Designing a minibinder against a SnoaL-like domain-containing protein

Target, a SnoaL-like domain-containing protein: MSNLETAKAMIAAYNAQDVDTYVSYMTDDACEANYRGDVVREGKEGTRSGLAAAFARWPQNHAEIKDAQQVGTYVLMREHVTRGPATDGSPLVEPFDVVAVYSFEGDKCSRVEFIR

Starting binder: MSIIEKVREIREKVEEAIENNDKATLDALAKEKFELAADLKKAGIDPVRLENQIRNLKEHLEDPAWKVAAKALLRYLDRLIEKIEKKLE

Modelled complex:
Amino acid sequence: MSNLETAKAMIAAYNAQDVDTYVSYMTDDACEANYRGDVVREGKEGTRSGLAAAFARWPQNHAEIKDAQQVGTYVLMREHVTRGPATDGSPLVEPFDVVAVYSFEGDKCSRVEFIR
Amino acid sequence: MSIIEKVREIREKVEEAIENNDKATLDALAKEKFELAADLKKAGIDPVRLENQIRNLKEHLEDPAWKVAAKALLRYLDRLIEKIEKKLE
């Protein structure tokens, strides 16, 4: 699969709340981070645990691909995210757009960076 | 037909469609799921999780990795059957 196809498969797994399939596309030390900001989930194992917690908190979470573009080894995804009600009683999060930049080393995602 | 029988029938159709690479049947099933959501709601089961799995399948059906979404729907249907069975105990 191309890097674009892999990033789409990662989003399909994300929407399925299938954390194991999601991280199977990642390198062991891959990170998810805010663009020019903090690491949000560190490594494959940090991503596994962080996403599991997020899905428990927002069981209706969904990311829809609005635009996808491949540039070299990068994939840029504009995603429309709806979280739905949280299980912890916190205020409803309004739907939002994000650009997720997926970096690849060979056929594995080595980093995801979020632009909001 | 009871809700459990409807869900089991759909589950079997999804499993068979995955085995046969039958995306056309999956597309047709995804378009028909609105009636099941109403039945779930009447049974006290929030239909949004089913609706999200169907939405995910529709969004990715033309991707090479469409089986990721289709198998996730199948797993959700298995969990849904278990949930309905426990309510009937």

All structures and binding changes here are computed predictions, and none has been confirmed by measurement.

1. Q: Is the binder edit p.Glu59Lys predicted to be an upgrade over the parent sequence, the best design so far?

A: No, it is a large predicted downgrade. Glu59, in the binder's third helix, hydrogen-bonds to the target's His62 and lies against its Glu64 despite their like charges. Lysine might seem a better neighbour, but it only rests against His62. The pose moves, and the binder's Asn52 and Asn56 lose their hydrogen bonds to the backbone of target Gln60 and Ala12, though new bonds form elsewhere. The edit is dropped.

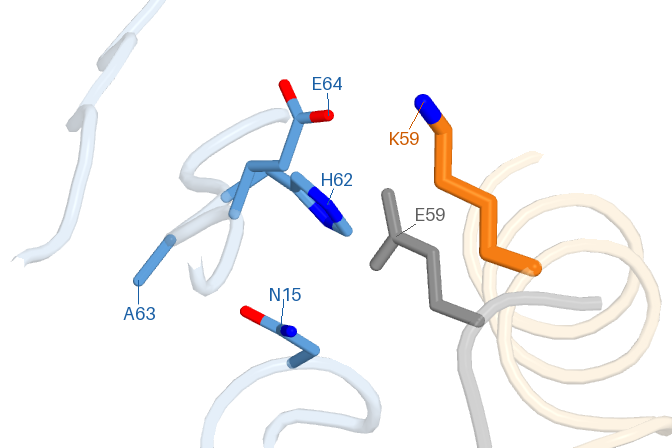
The p.Glu59Lys edit beside target Asn15, His62, Ala63 and Glu64, with the old side chain gray, the new one orange and target residues blue. Throughout, dashed lines are the polar contacts of just the one model drawn; the text follows the consensus of the predictions, so the two can differ.

2. Q: Does p.Ala65Met render the binder less effective at binding, as modelled?

A: Yes, far less effective in the prediction. Ala65, in the loop after the third helix, touches the target's Ala9. Methionine also reaches target Met1 and Lys8, but the binder's Asn52 and Asn56 lose hydrogen bonds to the Gln60 backbone and Asn15. The extra bulk may nudge the neighbouring helix out of place, and alanine stays.

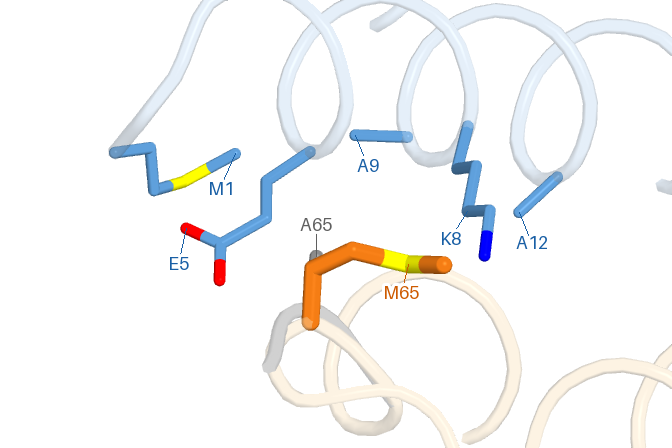
The p.Ala65Met edit with target Met1, Glu5, Lys8, Ala9 and Ala12.

3. Q: Can you tell me whether p.Val48Ser improves or worsens predicted binding?

A: It improves it in the model. Both valine and serine, in the third helix, lie against Gln60 in a target loop. A small polar group may suit that glutamine, but no new bond appears, and the salt bridge from binder Asp63 to target Lys8 is lost, so the contacts leave the gain unexplained. This mutant becomes the parent sequence.

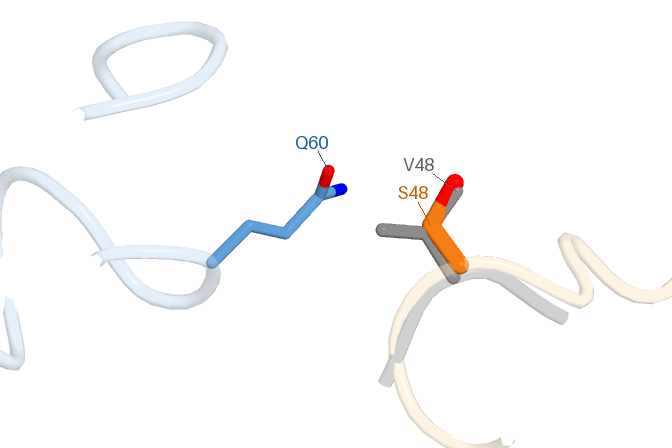
The p.Val48Ser edit next to target Gln60.

4. Q: How does computed binding shift, if at all, with p.Glu59Arg?

A: The prediction shifts far downward. Glutamate holds its place against the target's His62 and Glu64, whereas with arginine the model cannot place the binder reliably. Taken with the lysine result, this suggests that a long, positive side chain fits poorly here. Glu59 stays.

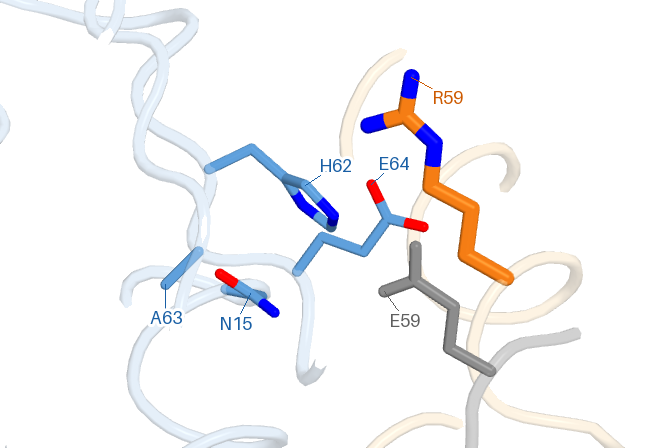
The p.Glu59Arg edit with target Asn15, His62, Ala63 and Glu64.

5. Q: Where does p.Asn56Val stand relative to the parent sequence in predicted binding?

A: Far behind it. Asn56, in the third helix, hydrogen-bonds to the target's Asn15 and the backbone of its Ala12. Valine touches Asn15 and Ala16, but its side chain can make neither bond, which probably accounts for much of the loss. The binder's Asn52 and Arg55 also give up polar contacts, and the edit is dropped.

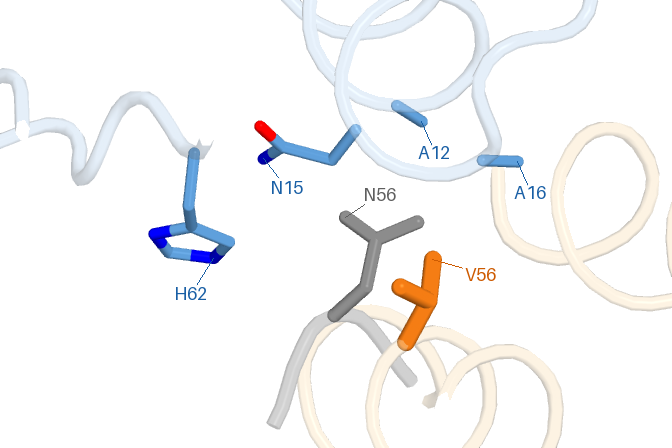
The p.Asn56Val edit with target Ala12, Asn15, Ala16 and His62.

6. Q: Is p.Val68Ile an upgrade for predicted binding?

A: Yes, the model makes it an upgrade. Val68, in the fourth helix, sits on the target's helical Ala12, Ala13 and Thr21. Isoleucine keeps these neighbours and extends to Ala9 and Tyr25. Its extra carbon seems to fill this largely nonpolar patch better, and Ile68 joins Ser48 in the parent sequence.

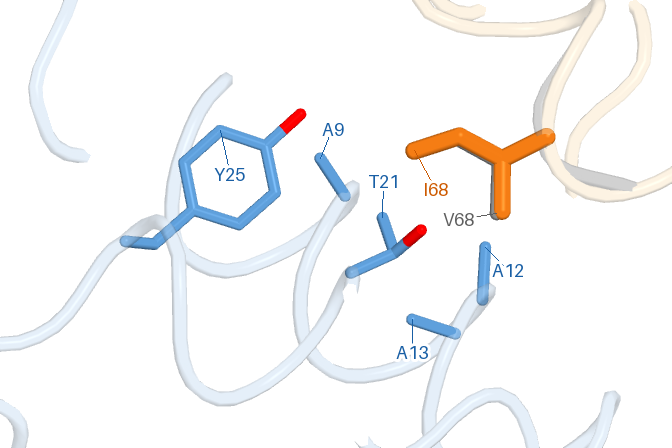
The p.Val68Ile edit among target Ala9, Ala12, Ala13, Thr21 and Tyr25.

7. Q: Does p.Glu59Gln make the binder less effective in the model?

A: No, predicted binding is about equal. Glutamine trades the hydrogen bond to the target's His62 for bonds to the backbone of its Ala63 and Ile65, while binder Arg55 loses its salt bridge to target Glu64. The negative charge appears dispensable if a side chain of similar length still bonds to this strand. The parent sequence keeps Glu59.

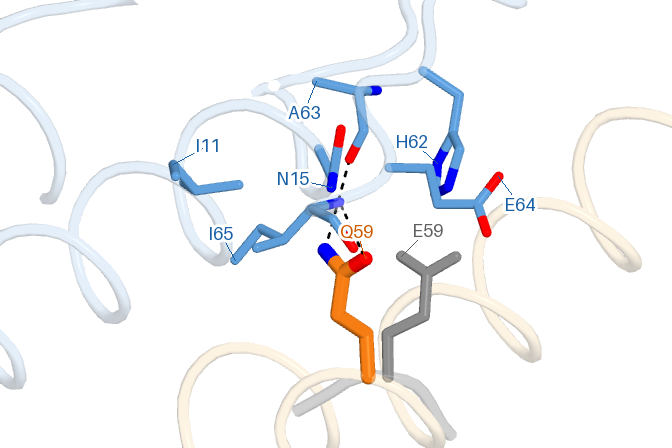
The p.Glu59Gln edit with target Ile11, Asn15, His62, Ala63, Glu64 and Ile65.

8. Q: Do p.Lys33Ala and p.Ser48Thr together improve or worsen predicted binding?

A: They improve it in the model. Position 33, in the second helix, makes no lasting target contact as either residue, and threonine at 48 meets the target's Gln60 as serine does. The binder's Asn52 gains contact with target His62, while its Arg55 loses the salt bridge to Glu64. These changes offer no clear explanation, and neither edit can take the credit alone. Both are carried forward.

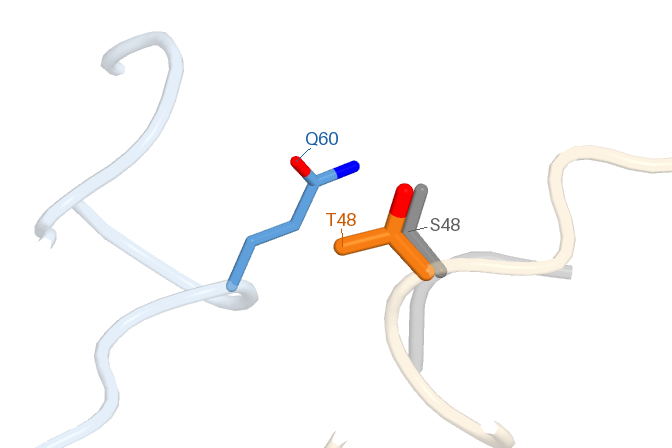
The p.Ser48Thr edit next to target Gln60.

9. Q: Which way, if any, does modelled binding move with p.His60Ala?

A: It moves sharply downward in the prediction. His60, in the binder's third helix, lies against the target's Ile11 and Ala12, while alanine only grazes Ala12. The binder's neighbouring Glu59 also loses its hold on target His62 and Glu64. The ring probably fills space that a methyl group cannot, and His60 stays.

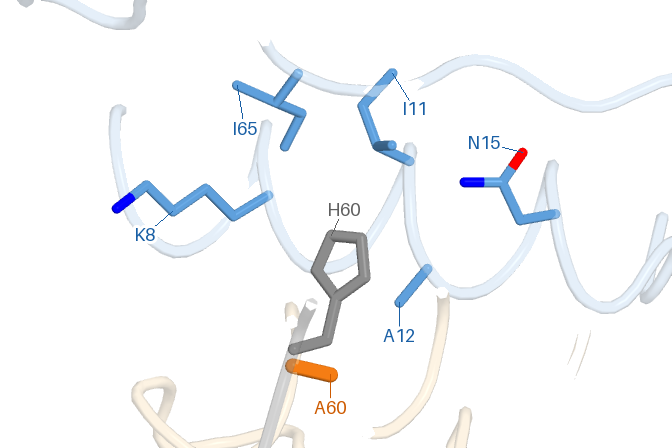
The p.His60Ala edit with target Lys8, Ile11, Ala12, Asn15 and Ile65.

10. Q: Where does the mutant with p.Glu59Lys and p.Pro64Ser stand in predicted binding?

A: Far behind the parent sequence. There, Glu59 meets the target's His62 and Glu64, and the loop residue Pro64 rests on its Met1 and Glu5. The mutant has no dependable modelled pose. Lysine at 59 already fares badly alone, so serine's part is unknown, and neither edit is kept.

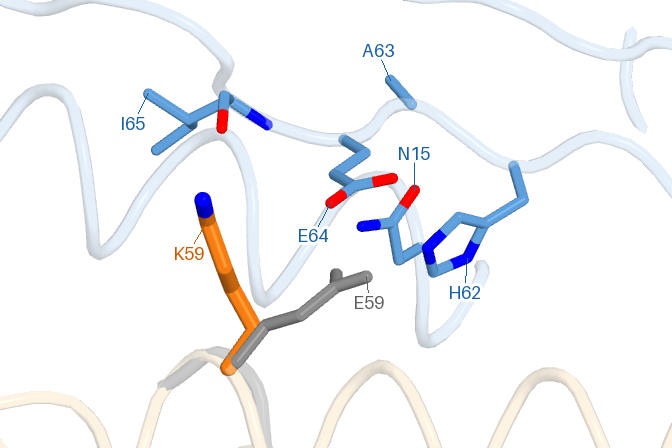
The p.Glu59Lys edit, with the mutant laid onto the earlier design's pose, beside target Asn15, His62, Ala63, Glu64 and Ile65.

11. Q: Are p.Gln53Asp and p.Ile68Met together a predicted upgrade?

A: No, they are a large predicted downgrade. Gln53, in the third helix, hydrogen-bonds to the backbone of the target's Asn15, whereas the shorter aspartate finds no stable partner. Methionine at 68 loses target Ala9 and Tyr25, the very neighbours isoleucine adds. The binder's Arg75 also loses its salt bridge to target Asp18. Either edit could be responsible, and both are dropped.

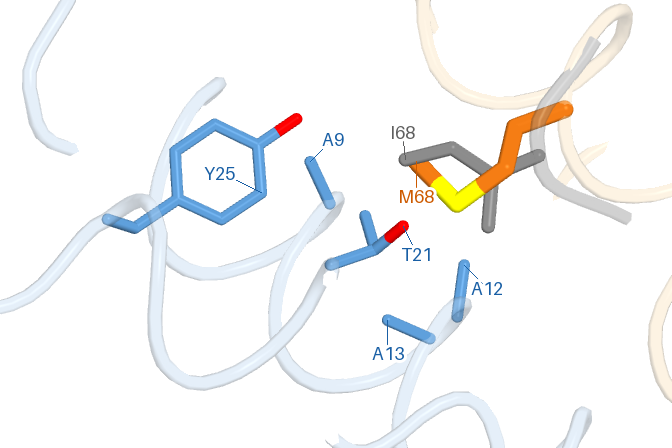
The p.Ile68Met edit among target Ala9, Ala12, Ala13, Thr21 and Tyr25.

12. Q: Do p.Asn56His and p.His60Trp render the binder less effective, as computed?

A: Yes, much less effective in the prediction. Asn56 and His60 sit a helical turn apart, facing the target's Ile11, Ala12 and Asn15. With both enlarged, the model finds no convincing placement. Crowding against the target helix is plausible, but the two effects cannot be separated, and the parent sequence stands.

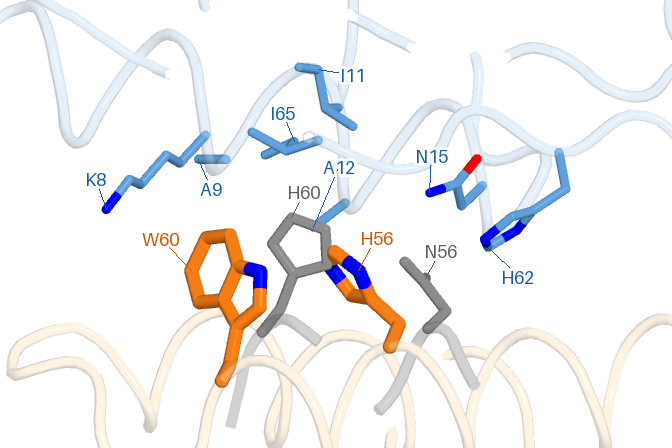
The p.Asn56His and p.His60Trp edits with target Lys8, Ala9, Ile11, Ala12, Asn15, His62 and Ile65.

13. Q: Can you tell me whether p.Asn56Pro improves or worsens modelled binding?

A: It greatly worsens the prediction, and the pose becomes uncertain. Like valine, proline lacks the amide that bonds to the target's Ala12 and Asn15. It also has no backbone NH and may distort the third helix. Asn56 stays.

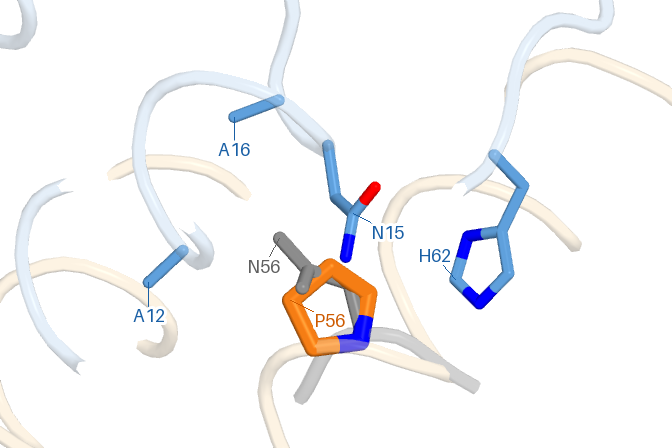
The p.Asn56Pro edit with target Ala12, Asn15, Ala16 and His62.

14. Q: How does predicted binding shift, if at all, with p.His60Ala and p.Arg75Ser?

A: It shifts far downward, with no reliable pose. The edits remove the ring that meets the target's Ile11 and Ala12, and the fourth-helix charge that pairs with its Asp18. Since p.His60Ala is costly alone, this mutant cannot show how much the salt bridge matters. Both edits are dropped.

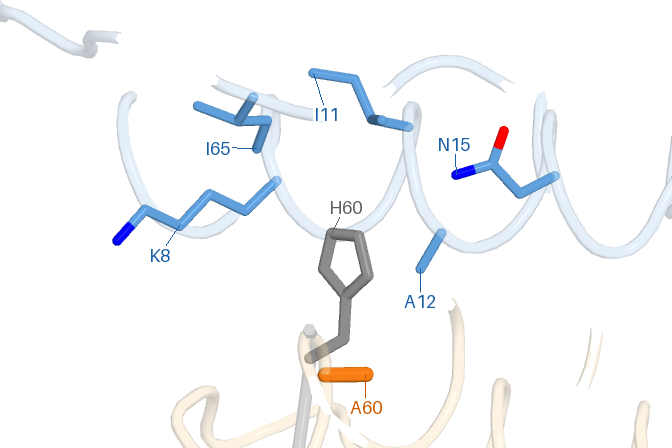
The p.His60Ala edit, with the mutant laid onto the earlier design's pose, beside target Lys8, Ile11, Ala12, Asn15 and Ile65.

15. Q: Where does p.Pro64Lys stand against the parent sequence in computed binding?

A: About level in the prediction. Lysine keeps proline's contacts with the target's Met1 and Glu5 and adds a salt bridge to Glu5. Meanwhile, the binder's Glu59 moves from target His62 and Glu64 to Ile65. A charge pair at the rim may gain little over contact with water, and Pro64 stays.

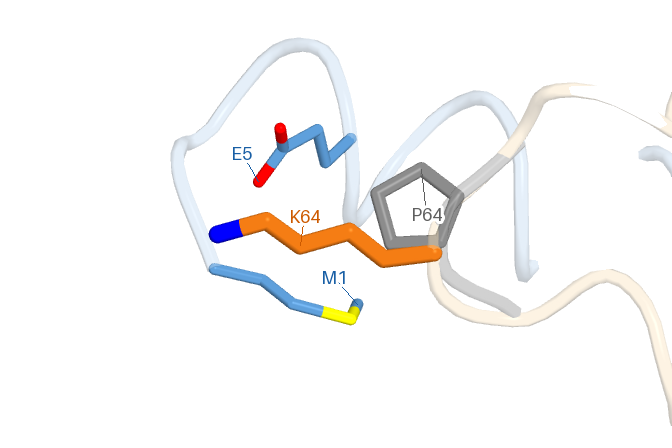
The p.Pro64Lys edit with target Met1 and Glu5.

16. Q: Is p.Glu59Ser an upgrade for modelled binding?

A: No, it is a steep predicted downgrade. Serine removes the like charge beside the target's Glu64, but it seems too short to reach that strand and keeps no regular contact. The binder's His60, Ile68 and Arg75 also lose touch with target Ile11, Tyr25 and Asp18, respectively. Glu59 stays.

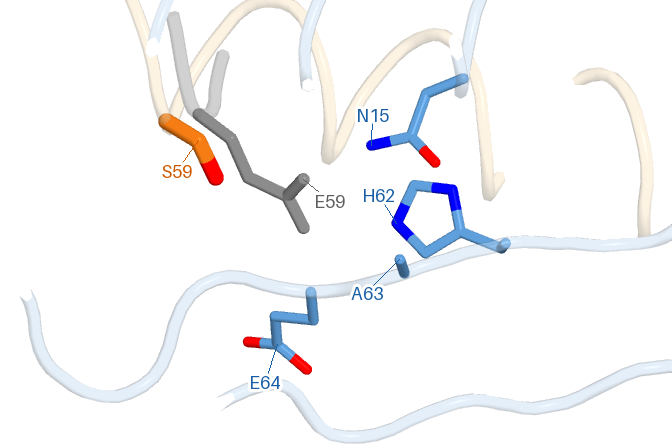
The p.Glu59Ser edit with target Asn15, His62, Ala63 and Glu64.

17. Q: Do p.Asn52Lys and p.Glu59Thr leave the binder less effective in the model?

A: Yes, predicted binding is far weaker. In the parent sequence, Asn52 bonds to the backbone of the target's Gln60, and both Asn52 and Glu59 meet its His62. The mutant cannot be positioned with any certainty. Threonine may be too short, as serine seems to be, but lysine could contribute too. Neither is kept.

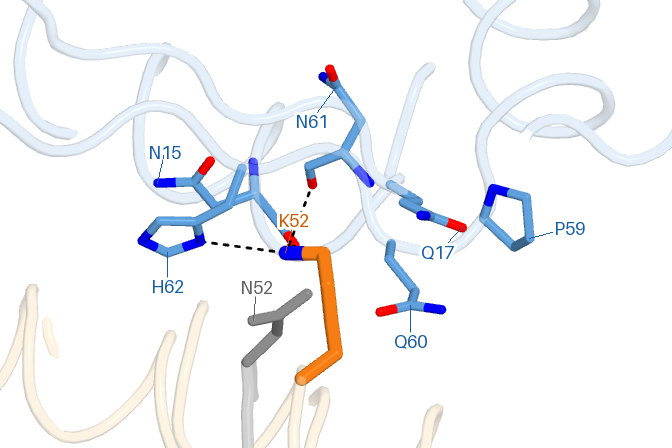
The p.Asn52Lys edit with target Asn15, Gln17, Pro59, Gln60, Asn61 and His62.

18. Q: Does p.Arg55Trp improve or worsen predicted binding?

A: Neither; it looks neutral in the model. Arg55, in the third helix, lies against the target's His62, which tryptophan only brushes. The binder's Glu59 again trades target His62 and Glu64 for Ile65. Arginine's contact seems to contribute little, and the parent sequence is unchanged.

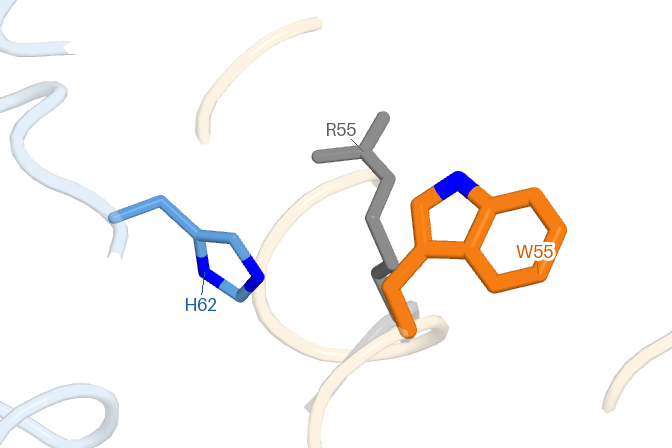
The p.Arg55Trp edit next to target His62.

The best design overall is mutant 8, carrying p.Lys33Ala, p.Val48Thr and p.Val68Ile relative to the start. It is predicted to bind far better than the starting binder, and its interface is modelled with confidence.

Final binder: MSIIEKVREIREKVEEAIENNDKATLDALAKEAFELAADLKKAGIDPTRLENQIRNLKEHLEDPAWKIAAKALLRYLDRLIEKIEKKLE

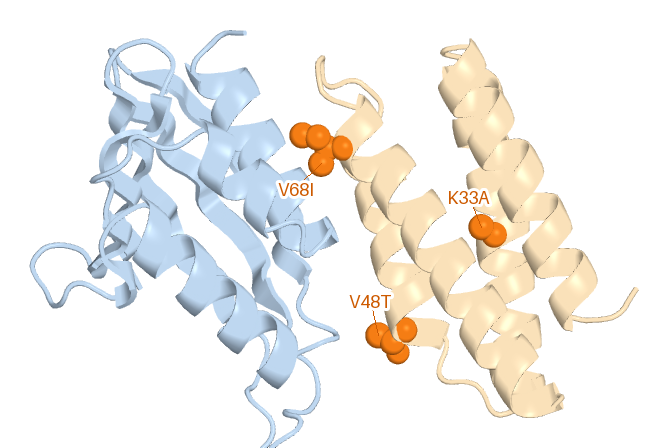
The whole final complex, with the target pale blue, the binder pale orange and side chains that differ from the start shown as orange spheres.

What does this target want from a binder? The predictions favor a third helix that bonds to the target through polar side chains, and a fourth that fits its nonpolar patch. On the binder, they favor asparagine at 56 for target Ala12 and Asn15, histidine at 60 against Ile11 and Ala12, and isoleucine at 68 to reach from Ala9 to Tyr25. Position 59 suits glutamate or glutamine, able to hydrogen-bond along the target strand from His62 to Ile65. Position 48 favors a small hydroxyl-bearing residue beside target Gln60, though threonine is seen only together with Ala33.

The binder's Asn52, Gln53 and Arg75 supply polar contacts to target Gln60, Asn15 and Asp18, but none is edited alone, so their individual worth is uncertain. Binder positions 55 and 64 each tolerate a very different side chain. The predictions disfavor long positive or short side chains at 59, valine or proline at 56, alanine at 60, methionine at 65, and enlarging 56 and 60 together.